Engineer: The target is an SRPBCC family protein, with this sequence: MKYSLRPEPIEFVQTAPKRRAWSADLAASPKQVFAALTDDPDTWKHWFPNFKGGGWLSEAPEGGHGVGARREVRLVKPVVFHETVMAYEEPTRWAYRIDGLTVPMCHALIEEWLIEPRGTGSRVTWTFAADPMPMIAFTLRFMPWAMSSTFRRAMKNLDRRLAPISA

The starting minibinder is: SEEELRKNVEPLKEFMRIFLQEAVDDPDNDPAFVYFILPIPDGFPKLKPGIELTREERQAQADAFLEAWNAYLDEPLEERLSQ

Analyst: All structures and binding outcomes here come from computer models, not from measurement.

Engineer: Does the binder with V9W+P11I hold the target more tightly than the starting design?

Analyst: No, it is predicted to bind less tightly. In the binder's first helix, V9 has no lasting target contact and P11 only grazes the target's K2 and Y3. The variant cannot be placed reliably, and the old contacts don't explain why. The starting design stays as the reference.

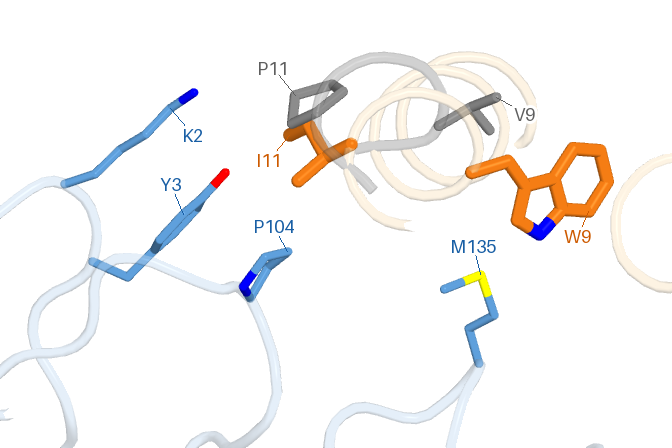
P11I and V9W near target K2, Y3, P104 and M135, with old side chains gray, new ones orange and target residues blue. In every panel, a dashed line is a polar contact in that particular model; only those that persist from model to model count as bonds in the text.

Engineer: What does E22L+D42M do to affinity?

Analyst: It reduces predicted affinity. Binder E22 lies against target K77, while D42, in a loop, just brushes target F142. The models settle on no clear binding position. Losing an acid beside a lysine may hurt, but either mutation could be responsible.

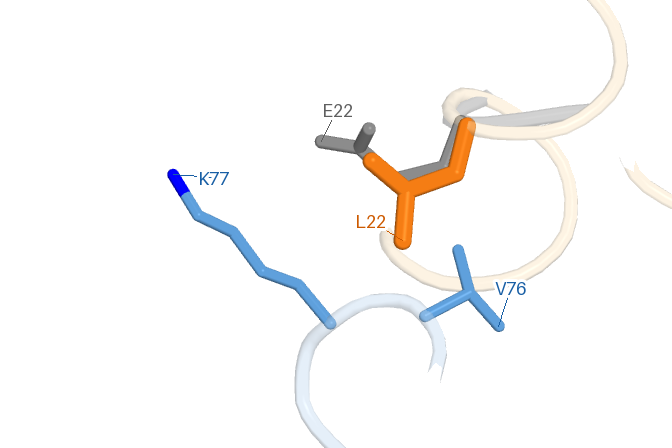
E22L beside target V76 and K77, with the variant laid onto the earlier design's pose.

Engineer: With I18E+P76L, does the binder become less sticky?

Analyst: No, it is modelled as far stickier, and becomes the reference. In the first helix, I18 rested on target P78, whereas E18 forms a salt bridge with target K2. In the third helix, P76 had no stable contact, whereas L76 reaches target M135. The binder also shifts, so its E14 pairs with K2 while its N29 and D30 lose hydrogen bonds. Both charge pairing and added nonpolar contact plausibly help, but their shares can't be separated.

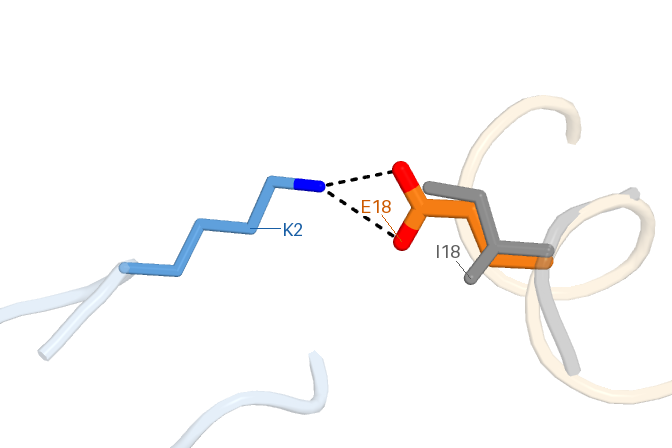
I18E beside target K2, with the old binder laid onto the new pose.

Engineer: Does F15I bind more tightly than the reference?

Analyst: No, far less tightly in the prediction. Binder F15, in the first helix, sits against target P78, V79, V103 and P104. With isoleucine, no dependable complex emerges. Both side chains are hydrophobic, so I infer that this patch needs the reach and flat face of the ring.

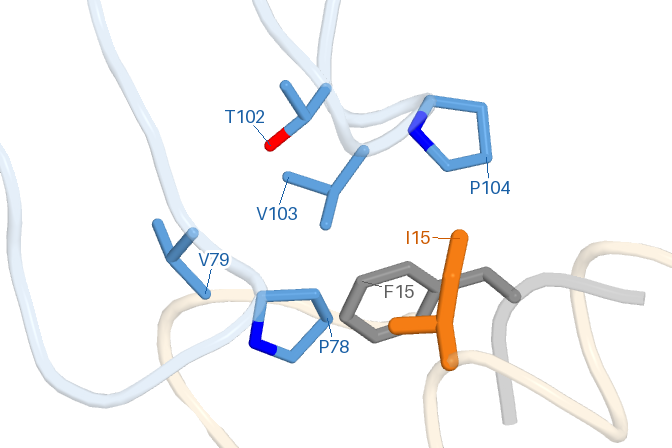
F15I among target P78, V79, T102, V103 and P104.

Engineer: How does E18A+I37V affect affinity?

Analyst: Computed affinity drops sharply, and the binding position becomes uncertain. Alanine cannot keep the binder's E18 salt bridge to target K2. Valine shortens I37, which meets target V103 from the second helix. Either loss could matter.

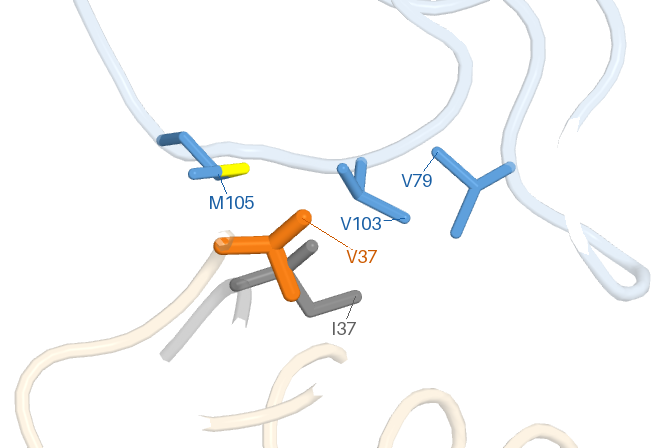
I37V near target V79, V103 and M105.

Engineer: Is the binder less sticky with E14P?

Analyst: Yes, it is expected to be far less sticky. Binder E14 forms a salt bridge with target K2, and the proline variant has no trustworthy placement. Proline removes the charge and lacks the backbone NH that a helix uses for hydrogen bonding, so it may also distort the first helix.

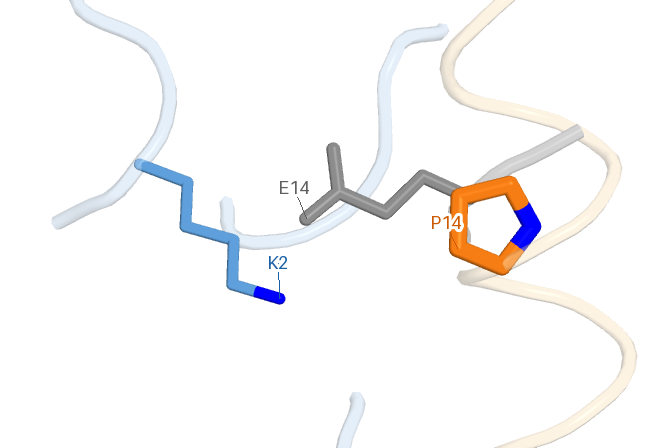
E14P beside target K2.

Engineer: Does V9G tighten binding?

Analyst: Yes, predicted binding is tighter, and this becomes the reference. Binder V9 leaned on target M135, which glycine scarcely reaches. However, binder L5 now meets target P134 and M135, and binder N8 hydrogen-bonds to the backbone of target P104. The gain may come from the start of the helix settling differently.

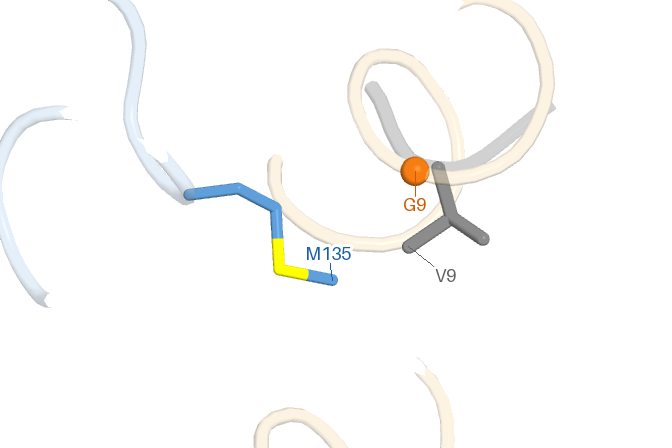
V9G beside target M135.

Engineer: What happens to affinity with Y72R?

Analyst: It falls in the models. Y72, in the binder's third helix, touches target T139 and hydrogen-bonds to it. Arginine keeps no consistent contact, and binder I37 loses target V79. The flexible, charged side chain seems a poor substitute for the ring.

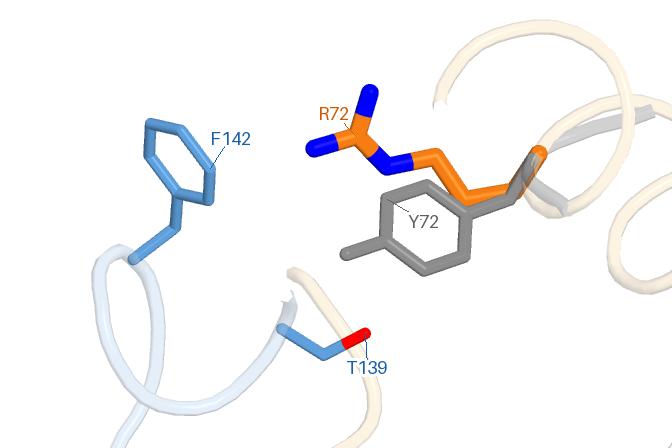
Y72R near target T139 and F142.

Engineer: Does P39S+L73E make the binder less sticky?

Analyst: Yes, less sticky by prediction. P39, in the loop after the binder's second helix, nestles against target I136, T139, L140 and W145. Serine keeps only T139, adding a hydrogen bond to its backbone. In the third helix, E73 still touches target M135, but puts a charge where leucine suited that greasy side chain. The recent gains at binder L5 and N8 also vanish. Either polar replacement could be costly.

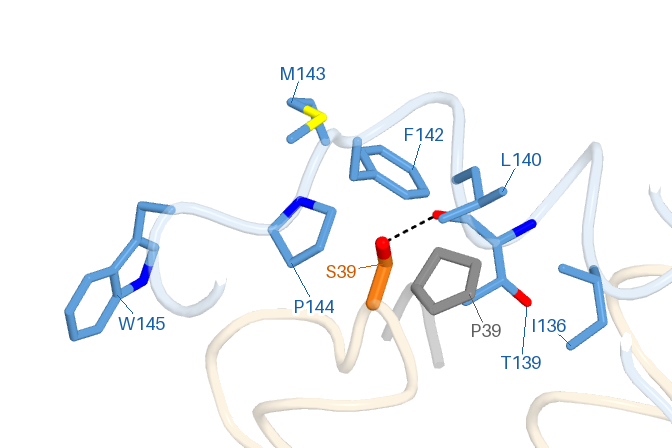
P39S near target I136, T139, L140 and W145.

Engineer: Does E18N+P39D bind more tightly than the reference?

Analyst: No, modelled binding is far weaker, with no reliable arrangement of the two chains. Asparagine removes the binder's charge opposite target K2, and aspartate brings a charge to the largely nonpolar patch around target I136. Both look unfavorable, though neither is isolated here.

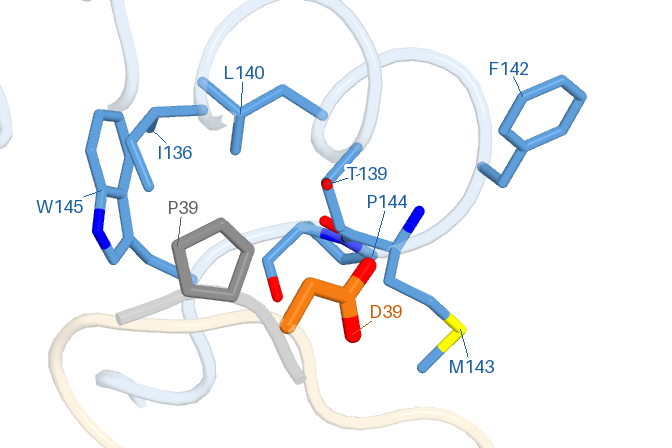
P39D near target I136, T139, L140 and W145, with the variant laid onto the earlier design's pose.

Engineer: What does P39L do to affinity?

Analyst: It lowers predicted affinity. Leucine keeps target L140 and reaches P144 and M147, but gives up I136, T139 and W145. Binder I37 and N8 lose hydrogen bonds to target W145 and P104, respectively. Being hydrophobic is apparently not enough. Proline's compact, rigid ring may set the loop's shape, which would also fit the serine and aspartate designs.

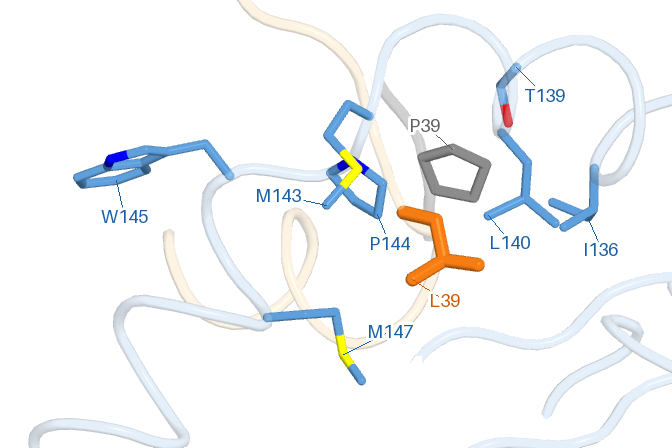
P39L near target I136, T139, L140, P144, W145 and M147.

Engineer: With P11D+F44L, is the binder less sticky?

Analyst: No, it is computed to be stickier, and becomes the reference. Binder P11 touched target P104, and D11 keeps that contact while adding target Y3. Loop position 44 has no lasting target contact with either side chain. Binder F33 gains target V79 and binder L38 gains V103, although the E14 salt bridge goes. Taking proline out of the first helix may help, but F44L could act indirectly.

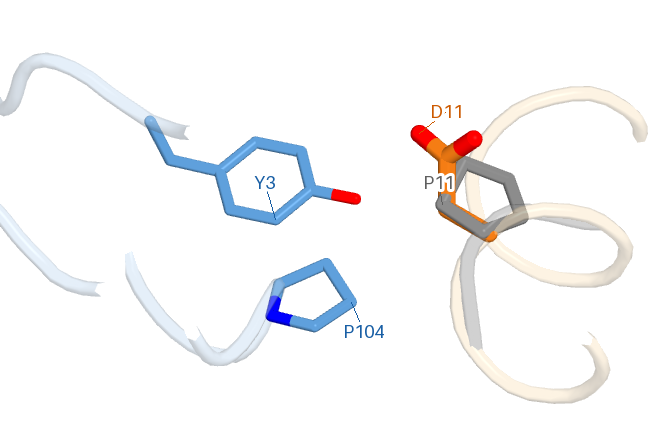
P11D beside target Y3 and P104.

Engineer: Does G9W give tighter binding?

Analyst: No, predicted binding is about as tight, so glycine stays. Where G9 hardly reached target M135, tryptophan covers P134, M135 and F138. Binder L5 and N8 lose their close fit against M135, so the gains and losses may cancel. Position 9 evidently need not be small, and the earlier V9W+P11I result can't be blamed on bulk alone.

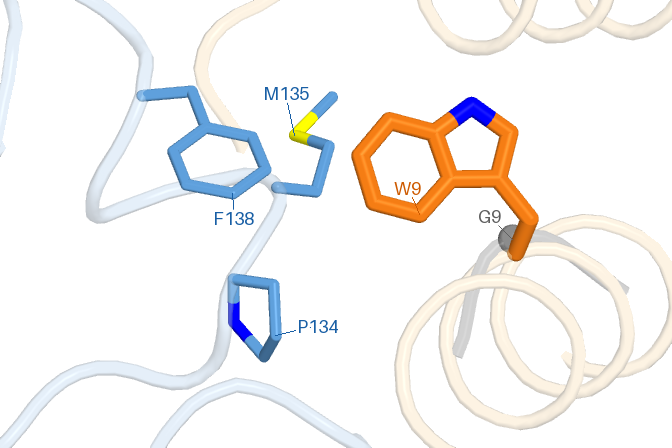
G9W against target P134, M135 and F138.

Engineer: How does E22Q change affinity?

Analyst: It leaves expected affinity about the same, and the reference stands. Glutamine lies along target K77 just as the binder's glutamate did. The negative charge therefore seems dispensable here, which weakens the charge explanation for E22L+D42M.

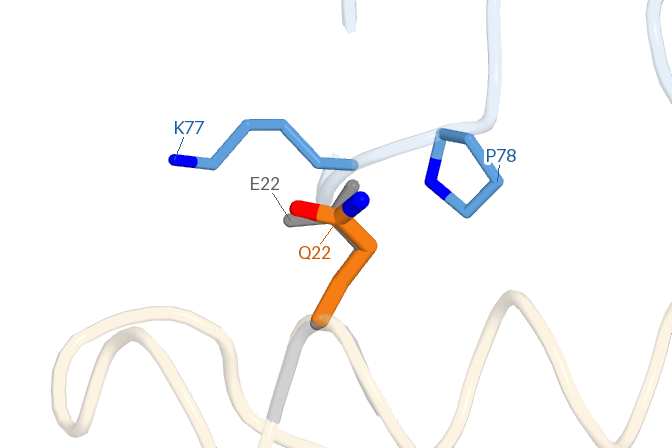
E22Q beside target K77 and P78.

Engineer: Does F19Y+R80H leave the binder less sticky?

Analyst: No, it is about equally sticky in the models, so neither mutation is kept. In the first helix, tyrosine meets target V76, P78 and V79 as phenylalanine did. In the third, histidine replaces arginine against target F138. Contacts shuffle elsewhere, but both sites seem to tolerate replacements that cover the same surface.

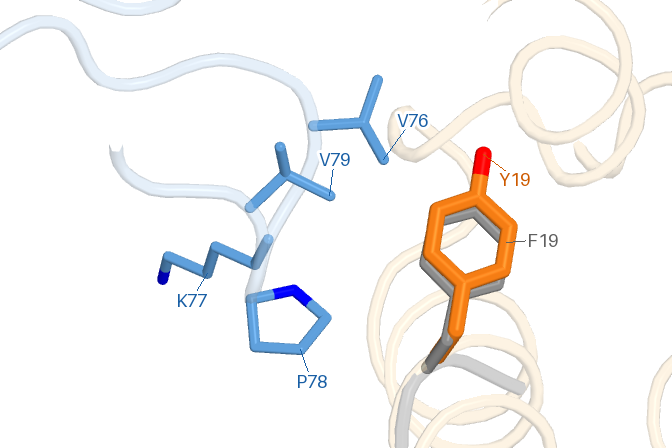
F19Y near target V76, K77, P78 and V79.

Engineer: Does L38Y+Y72F bind more tightly than the reference?

Analyst: No, it is predicted to bind less tightly. In the binder's loop, Y38 keeps leucine's contact with target V103 and adds I136. Position 72 by now only skims target T139, with either ring. Meanwhile, binder E18 loses its salt bridge to target K2, and binder D11 loses Y3. The larger loop residue might nudge the binder out of place, but the missing hydroxyl at 72 could also contribute.

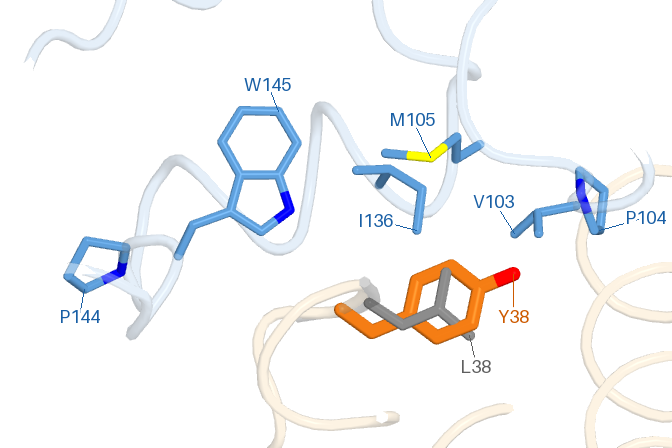
L38Y near target V103, P104, M105 and I136.

Engineer: What is the effect of F15H+L76T on affinity?

Analyst: Predicted affinity falls steeply, and no convincing complex forms. Binder F15 covered target P78, V79, V103 and P104, while binder L76 lay against M135 and F138. Both replacements are smaller and more polar, probably a poor match for these hydrophobic surfaces. F15I showed that position 15 is sensitive, but the share due to L76T is unknown.

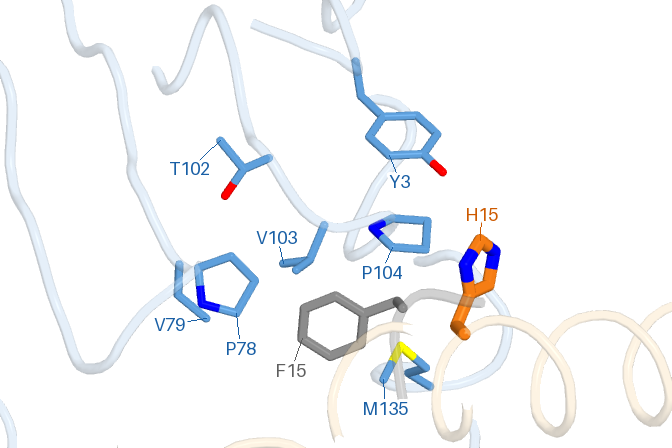
F15H among target P78, V79, V103 and P104.

Engineer: Which design comes out best overall?

Analyst: The one carrying V9G+P11D+I18E+F44L+P76L. It is predicted to bind far better than the start, with a confidently modelled interface. Its sequence is: SEEELRKNGEDLKEFMREFLQEAVDDPDNDPAFVYFILPIPDGLPKLKPGIELTREERQAQADAFLEAWNAYLDELLEERLSQ

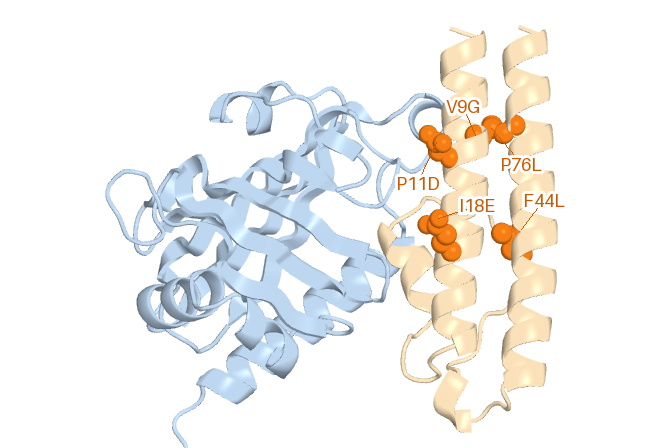
The final complex, with the target pale blue, the binder pale orange and side chains that differ from the start as orange spheres.

Engineer: So what does this target want from a binder?

Analyst: The predictions favor hydrophobic coverage of two neighboring patches. On the target's V76, P78, V79, V103 and P104, they favor phenylalanine at binder position 15 and an aromatic ring at 19, supported by F33, I37 and L38. Around the target's M135, they favor leucines at binder positions 5, 12, 73, 76 and 77, though none was tested alone. Proline is preferred at binder position 39, beside target I136.

Polar contacts complete the modelled interface. Binder E18 pairs with target K2, binder D26 pairs with target K77, and binder N8 and N29 hydrogen-bond to the target's backbone. Binder positions 9, 22 and 80 allow some variation.

The predictions argue against shrinking F15, replacing P39, or putting proline at 14 or arginine at 72. Less certainly, since the evidence comes from paired mutations, they discourage removing the acid at 18 or making the leucines at 73 and 76 polar. A larger side chain that touches more of the target is not necessarily favored, because it can cost contacts elsewhere.